# A minibinder at the loops of D-ribose pyranase

The starting design is a helical minibinder of 84 residues directed at D-ribose pyranase.

Starting design: SFEEAWESPLGRRLQARLARARREARRLPPDGAVDPDSEDIREAAALLEQLVREGALAPAVFNRRMRGLPGMPKVILALQQQMN

Target: MQRNGIIHSGLAGLIAGLRHTDTFVISDAGLPLAPGTPVVDLGYRYGQAPFLDVVQTVLDEIVVEHSWVTDKIREVNPAVHTGLRSFGLDPEPIDHDEFKARVRDVKFAVRTGEDTFYANVLLRAGVPFTP

Backbone model:
């Protein structure tokens, strides 16, 4: 049994499969996803699992070299935006249409039960060692 | 305040759209979904974003007050889908 960290076997497997520059999204309950996107659905009731808890858990397991949020998050959901920054991410805000376009190409999605708005972060896997 | 924004002309329009969407949501089977492209959802999303951008309505207060109303979680999901 794992000492700590991710115990959801499907999520652990997808995380272990990430290679340098692979992208994935951690989403709120309502983010539309392209057909065929592999999804780990962690939403078991409205508001749960909370977005920031899931993000924190994933960041404890992997190196992320870049992250993005929709530019709309800063005005509409500043609490979640601040929470992401508190993890040391500093996600790049990008145009919302561009954000949605990139979400269509992710390797997989981790859906949370988060019922606040624009609580979505796009992550690109890095390596544990950089120049 | 939230009450001032909620009872403003824009707030009352938002309330009307949400009330209609909530009534529809309450008639849905447990696995049914509110249409994110319906007129009520499109208009509610636009009004909500306008009120938030103007500083008139705090998003956290909106979510807290709406989350507990029957049918409203399905409306919120549709708003999330429309806004995304």
């Amino acid at each position: 049994m794992q000492r700590n960290g991710i115990i959801h076997s499907g999520l652990a497997g997808l995380i272990a499969g990430l290679r340098h520059t692979d992208t994935f999204v951690i989403s709120d309950a309502g983010l539309p996803l392209a057909p065929g996107t592999p999804v780990v659905d962690l939403g078991y009731r409205y508001g749960q699992a909370p977005f920031l808890d899931v993000v924190q858990t994933v960041l404890d397991e992997i190196v992320v070299e870049h992250s993005w949020v929709t530019d709309k998050i800063r005005e509409v959901n500043p609490a979640v935006h601040t929470g992401l920054r508190s993890f040391g991410l500093d996600p790049e805000p990008i145009d919302h249409d561009e954000f949605k376009a990139r979400v269509r190409d992710v390797k997989f999605a981790v859906r949370t039960g988060e019922d606040t708005f624009y609580a979505n972060v796009l992550l690109r896997a890095g390596v544990p060692f950089t120049p | 305040s939230f009450e001032e924004a909620w009872e403003s002309p824009l707030g009352r329009r938002l309330q009307a759209r949400l009330a209609r969407a909530r009534r529809e949501a309450r008639r849905l089977p447990p696995d049914g979904a509110v249409d994110p492209d319906s007129e009520d959802i499109r208009e509610a999303a636009a009004l909500l974003e306008q009120l938030v951008r103007e500083g008139a309505l705090a998003p956290a207060v909106f979510n807290r007050r709406m989350r507990g109303l029957p049918g409203m979680p399905k409306v919120i999901l549709a708003l999330q889908q429309q806004m995304n």

Binder helices 3, 4 and 5 meet a surface made mostly of loops. The binder's Leu48, Phe62, Leu79, Gln80 and Met83 gather around target Phe117, while its Glu49, Arg53 and Arg67 form salt bridges with target Lys72, Glu75 and Asp115, respectively.

All structures and binding changes described here come from computational prediction of each variant's interface, not from measurement. Each step makes one or two swaps in the working design, the best so far, and is judged against it.

## Around target Phe117 and Tyr118

Step 1 puts glutamate in place of Ala60 in helix 4 and leucine in place of Met83 in helix 5, and the variant is predicted to bind more tightly. Position 60 has no stable target contact before or after. Like methionine, Leu83 lies against target Phe117 and Tyr118, with backbone hydrogen bonds to target His96 and Tyr118. The contacts do not reveal which swap helps, and both are carried forward.

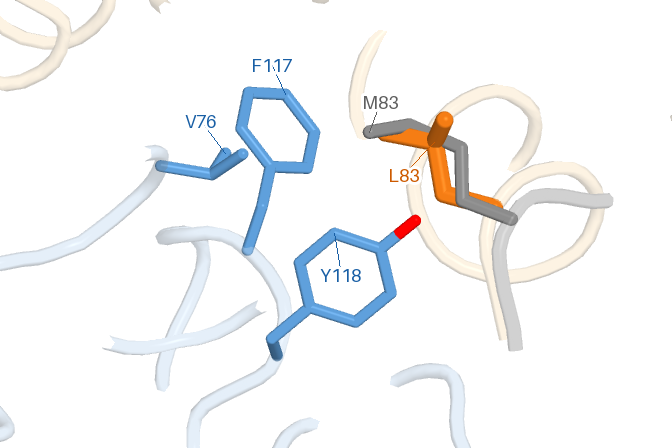
Leucine (orange) in place of binder Met83 (gray), with target Val76, Phe117 and Tyr118 in blue. Each close-up shows one of several predicted models, with close polar atoms joined by dashes; the text follows the consensus of the predictions, so the two can differ.

In step 2, arginine in place of Glu49 in helix 3 weakens the modelled interaction. Glutamate pairs with target Lys72, touches target Val76 and hydrogen-bonds to target Tyr118. Arginine holds none of these, plausibly because it is longer and brings a positive charge toward the lysine. Glu49 stays.

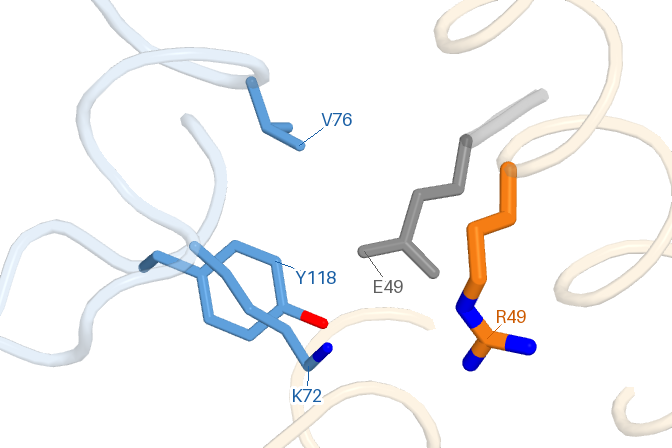
Arginine in place of binder Glu49, with target Lys72, Val76 and Tyr118.

Step 3 tries isoleucine in place of Leu77 in helix 5, and the predicted effect is negative. Leucine rests against target Ala29, whereas the variant cannot be placed reliably on the target. Branching nearer the backbone may fit this spot poorly, and leucine is retained.

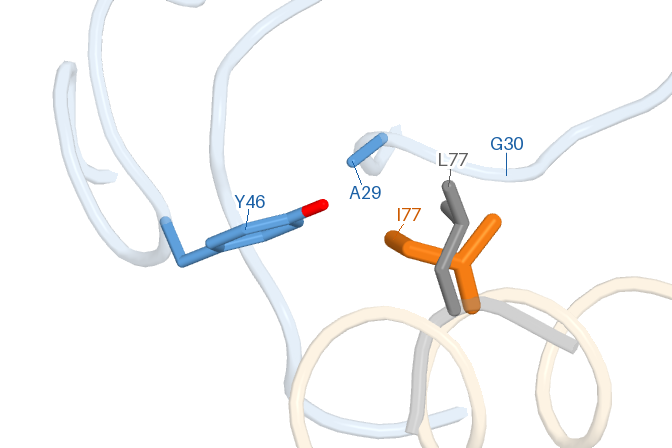
Isoleucine in place of binder Leu77, with target Ala29, Gly30 and Tyr46.

Step 4 combines isoleucine in place of Leu48 in helix 3 with serine in place of Phe62 in helix 4, and the modelled interface deteriorates. Both original residues contact target Phe117, and without them the binding mode is uncertain. Lost hydrophobic cover for that ring is a likely cause, though neither swap can be blamed alone. Both are dropped.

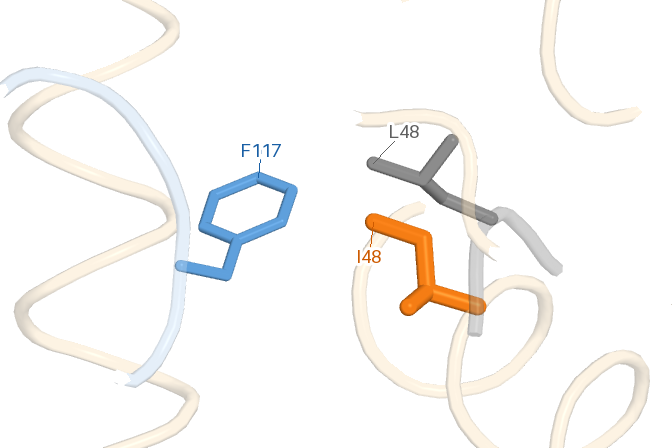
Isoleucine in place of binder Leu48, with target Phe117.

With phenylalanine in place of Leu83, the step 5 variant is predicted to bind much more weakly. Leucine fits against target Phe117 and Tyr118, but phenylalanine yields no dependable arrangement of the complex. A rigid ring may be too bulky beside these two aromatics, and Leu83 remains.

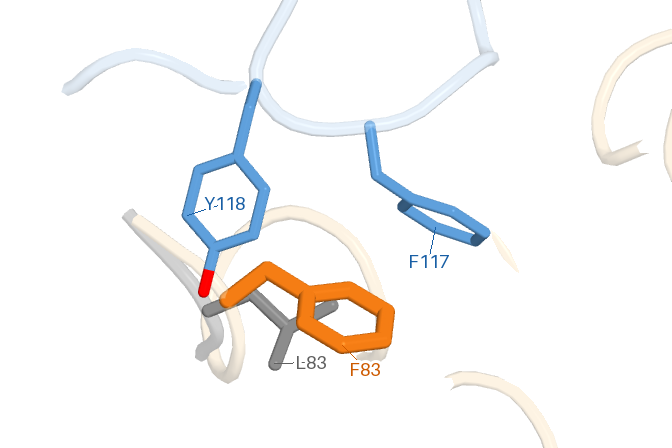
Phenylalanine in place of binder Leu83, with target Phe117 and Tyr118.

Step 6 introduces tyrosine in place of Gln80 in helix 5, which is predicted to impair binding severely. Glutamine nestles among target Gly30, Asp115 and Phe117 and hydrogen-bonds to the backbone of target Glu114 and Thr116. The variant finds no well-defined position and is discarded. A large phenol probably cannot reproduce the bonds of a slim amide here.

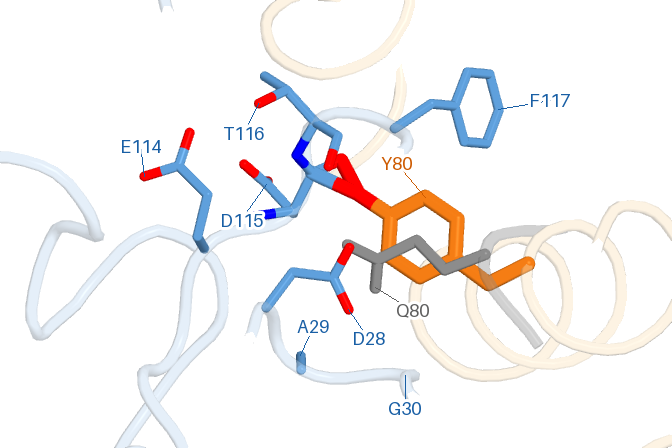
Tyrosine in place of binder Gln80, with target Asp28 to Gly30 and Glu114 to Phe117.

In step 7, with glutamine in place of Glu49, the modelled interaction gets weaker. The hydrogen bond to target Tyr118 survives, but the salt bridge to target Lys72 and the contact with target Val76 disappear. Since the two side chains are nearly the same shape, the negative charge appears useful. Glutamate is kept.

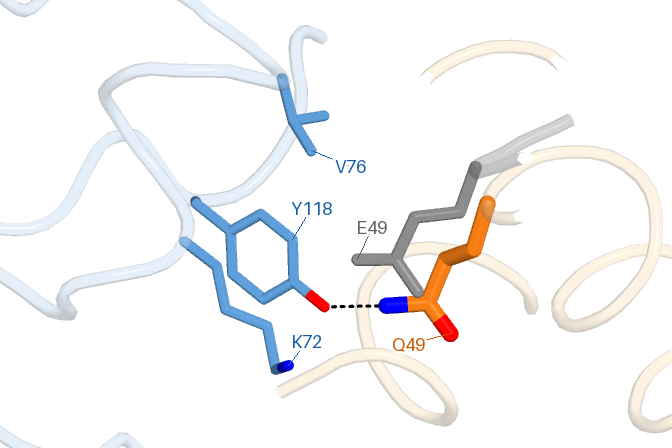
Glutamine in place of binder Glu49, with target Lys72, Val76 and Tyr118.

## Beside target Asp115

Step 8 puts alanine in place of Ile76 in helix 5, with a strongly negative predicted effect. Isoleucine leans on target Asp115, while the variant's placement is unresolved. A methyl group presumably leaves too little bulk against this loop, and the swap is not kept.

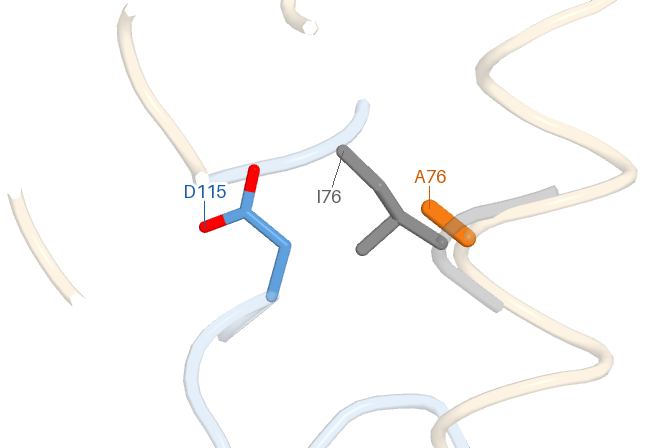
Alanine in place of binder Ile76, with target Asp115.

Step 9 tries serine in place of Asn63 in helix 4, and the modelled interface improves. Serine preserves the hydrogen bond to the backbone of target Asp115 and sits against that residue instead of target Thr116. Binder Pro59 gains contacts with target Asn77 and Phe117, and binder Arg67 with target Tyr46, suggesting that the shorter side chain lets helix 4 settle closer. The gain comes even though binder Glu49 loses its salt bridge and binder Leu83 its backbone bond to target His96. Ser63 joins the working design.

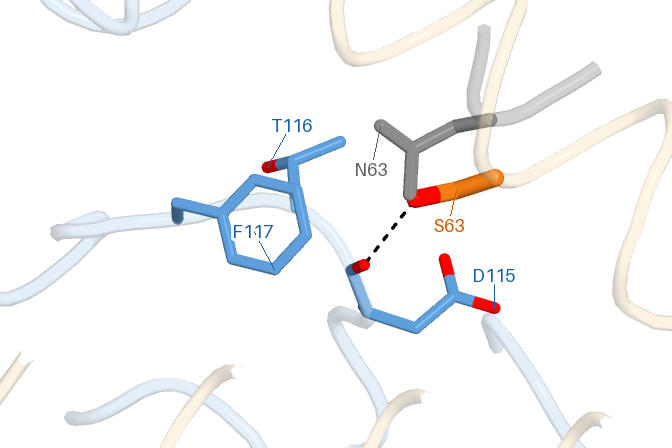
Serine in place of binder Asn63, with target Asp115, Thr116 and Phe117.

Step 10 pairs proline in place of Leu48 with methionine in place of Arg67, and the modelled interaction becomes far weaker. Leucine touches target Phe117, while arginine reaches from helix 4 to target Tyr46 and Asp115. No trustworthy complex emerges for the variant. Proline may disrupt helix 3 and methionine cannot form the salt bridge, but their effects are not separated. Neither is adopted.

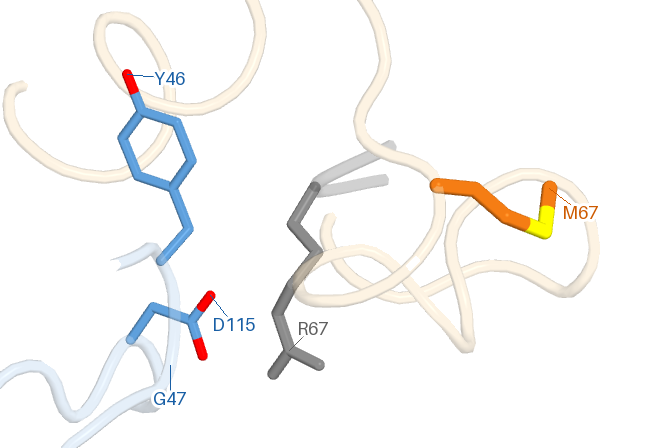
Methionine in place of binder Arg67, with the variant overlaid on the earlier design's pose beside target Tyr46, Gly47 and Asp115.

## The aromatic pair and its flanks

In step 11, valine in place of Leu83 leaves predicted binding about the same. Valine still meets target Phe117 and Tyr118, although the backbone hydrogen bond moves from target Tyr118 to His96. Binder Asn84 gains a bond to target His96 but leaves target Leu31, and binder Pro59 parts from target Phe117. These changes may offset one another, and the working design keeps leucine.

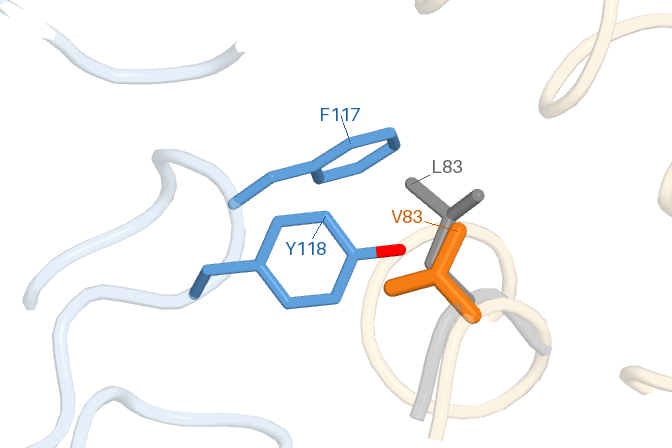
Valine in place of binder Leu83, with target Phe117 and Tyr118.

With tyrosine in place of Leu83 in step 12, the modelled interface deteriorates sharply. Tyrosine retains leucine's contacts and adds a backbone bond to target His96, but binder Glu49 loses its hydrogen bond to target Tyr118. Together with the phenylalanine result, this suggests that a ring crowds the site. The swap is set aside.

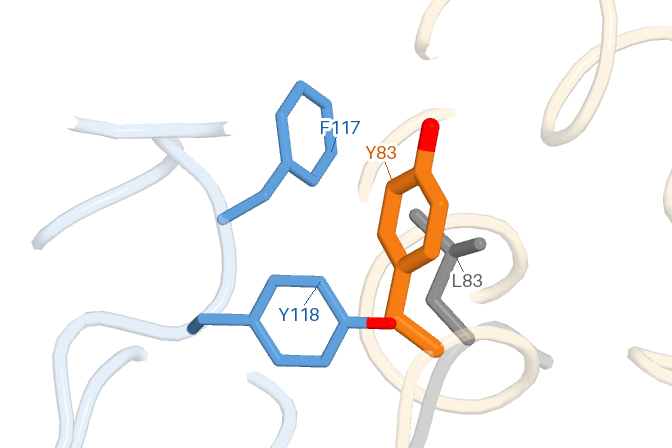
Tyrosine in place of binder Leu83, with target Phe117 and Tyr118.

Step 13 puts leucine in place of Phe62 and is predicted to impair binding greatly. Leucine does not maintain the contact with target Phe117. Binder Glu49 also slips off target Val76, although binder Leu83 regains its backbone bond to target His96. Position 62 seems to need the reach or flat face of an aromatic ring, and phenylalanine stays.

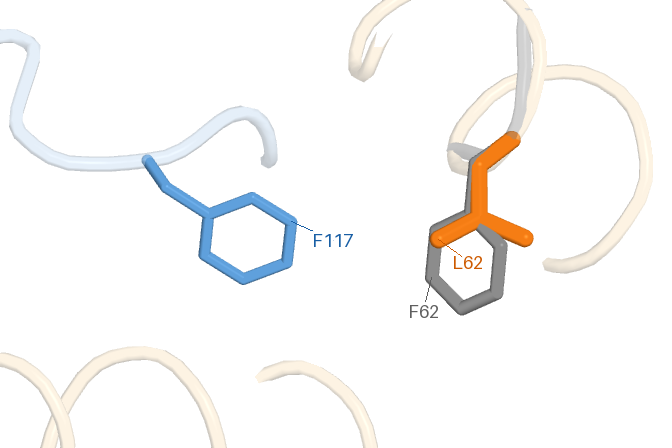
Leucine in place of binder Phe62, with target Phe117.

Step 14 brings arginine in place of Glu49 and threonine in place of Glu60, giving a variant predicted to bind far more weakly. Glu49 contacts target Val76 and hydrogen-bonds to target Tyr118, whereas arginine only grazes that tyrosine. Glu60 merely brushes target Ala79 and Thr116, while threonine rests on the latter. Binder Pro59 also loses target Asn77. Step 2 implicates arginine, but threonine's share is unknown, and both are dropped.

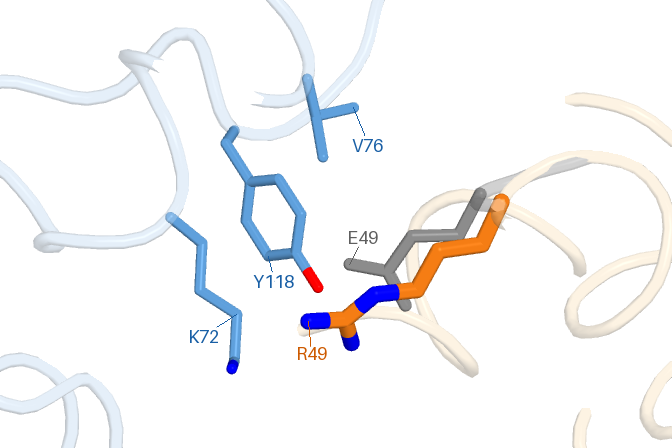
Arginine in place of binder Glu49, with target Lys72, Val76 and Tyr118.

In step 15, leucine in place of Ala5 in helix 1 and proline in place of Val52 in helix 3 have a large negative predicted effect. Position 5 has no lasting target contact in either form. Proline keeps valine's contact with target Val76 and adds target Glu75. Elsewhere, binder Glu49 loses target Val76, binder Pro59 shifts from target Phe117 to Thr116, and the backbone of binder Leu83 bonds to target His96. Distortion of helix 3 is plausible but unproven, since the swaps come together. Neither is retained.

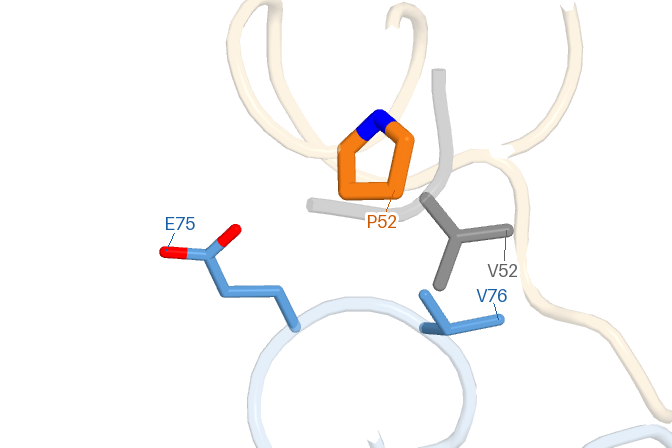
Proline in place of binder Val52, with the old binder overlaid on the new pose beside target Glu75 and Val76.

Step 16 joins phenylalanine in place of Leu77 with tyrosine in place of Gln80, and the modelled interaction gets much weaker. Leucine covers target Ala29, and glutamine now bonds to the backbone of target Gly30, Glu114 and Thr116. The variant has no reliable binding mode and is discarded. Tyrosine alone is very damaging in step 6, so phenylalanine's role remains unclear.

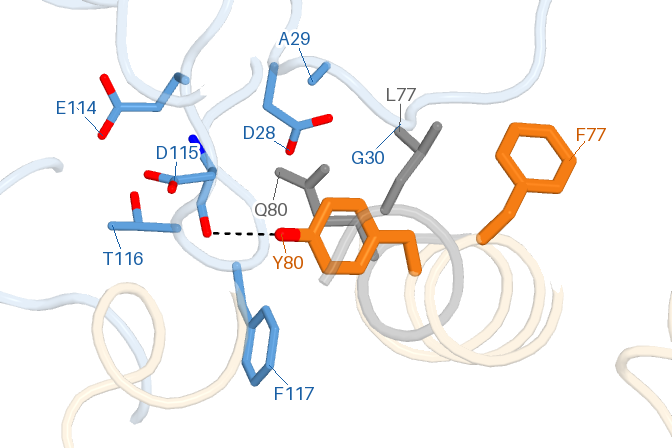
Phenylalanine and tyrosine in place of binder Leu77 and Gln80, with target Asp28 to Gly30 and Glu114 to Phe117.

Step 17, isoleucine in place of Leu83, is predicted to impair binding. Both residues lie against target Phe117 and Tyr118 and make a backbone bond to the latter, so the contacts do not explain the decline. Nor does branching near the backbone alone, since valine is tolerated. Leucine remains.

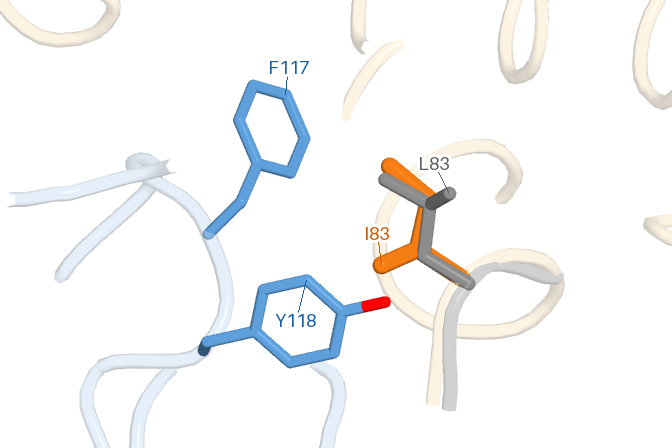
Isoleucine in place of binder Leu83, with target Phe117 and Tyr118.

In step 18, with alanine in place of Val52, the modelled interaction gets stronger. Alanine still touches target Val76. Binder Glu49 recovers its salt bridge to target Lys72 and settles against target Tyr118, and binder Pro59 adds target Thr116. A small, helix-favoring residue may let helix 3 sit more snugly. Ala52 is kept.

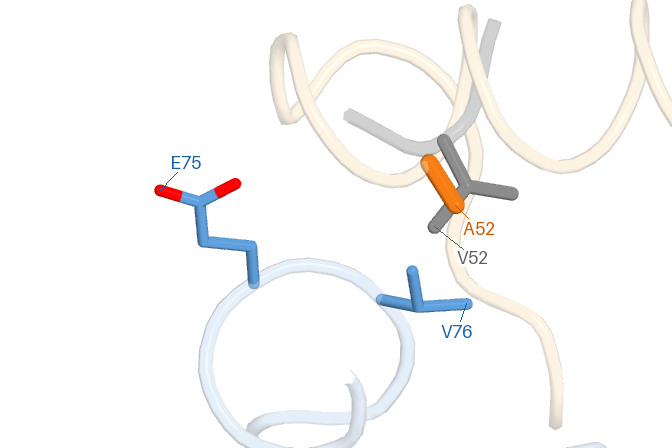
Alanine in place of binder Val52, with target Glu75 and Val76.

## The whole interface

The best design carries Ala52, Glu60, Ser63 and Leu83, and is predicted to bind far more tightly than the starting design, with a confidently modelled interface.

Final design: SFEEAWESPLGRRLQARLARARREARRLPPDGAVDPDSEDIREAAALLEQLAREGALAPEVFSRRMRGLPGMPKVILALQQQLN

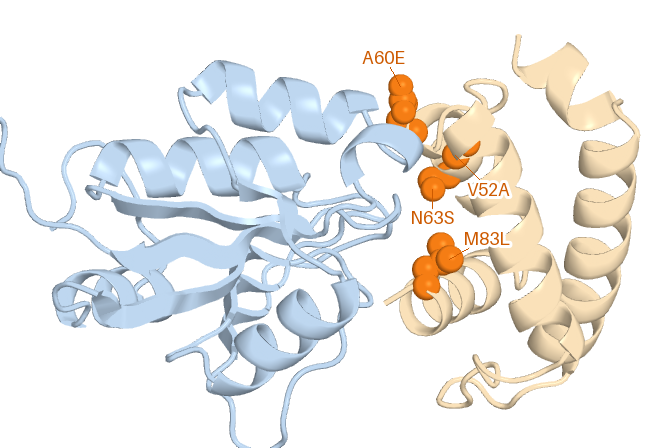
The final complex, with the target in pale blue, the binder in pale orange and side chains that differ from the start as orange spheres.

The predictions favor a binder that encloses target Phe117 with an aromatic ring at position 62 and aliphatic side chains at 48, 79 and 83, although 48 is never changed alone and 79 is untested. Leucine or valine suits position 83, isoleucine less so, and phenylalanine and tyrosine poorly. Along the target's loops, they favor binder Gln80 for its hydrogen bonds to the backbone, supported by isoleucine at 76 and leucine at 77.

On the flanks, the predictions prefer glutamate at binder position 49, facing target Lys72 and Tyr118, and small side chains at 52 and 63, namely alanine and serine. They argue against removing or reversing the charge at 49, shrinking 62 or 76, and placing rings at 80 or 83. Proline in helix 3 also looks unfavorable, though that evidence comes only from paired swaps.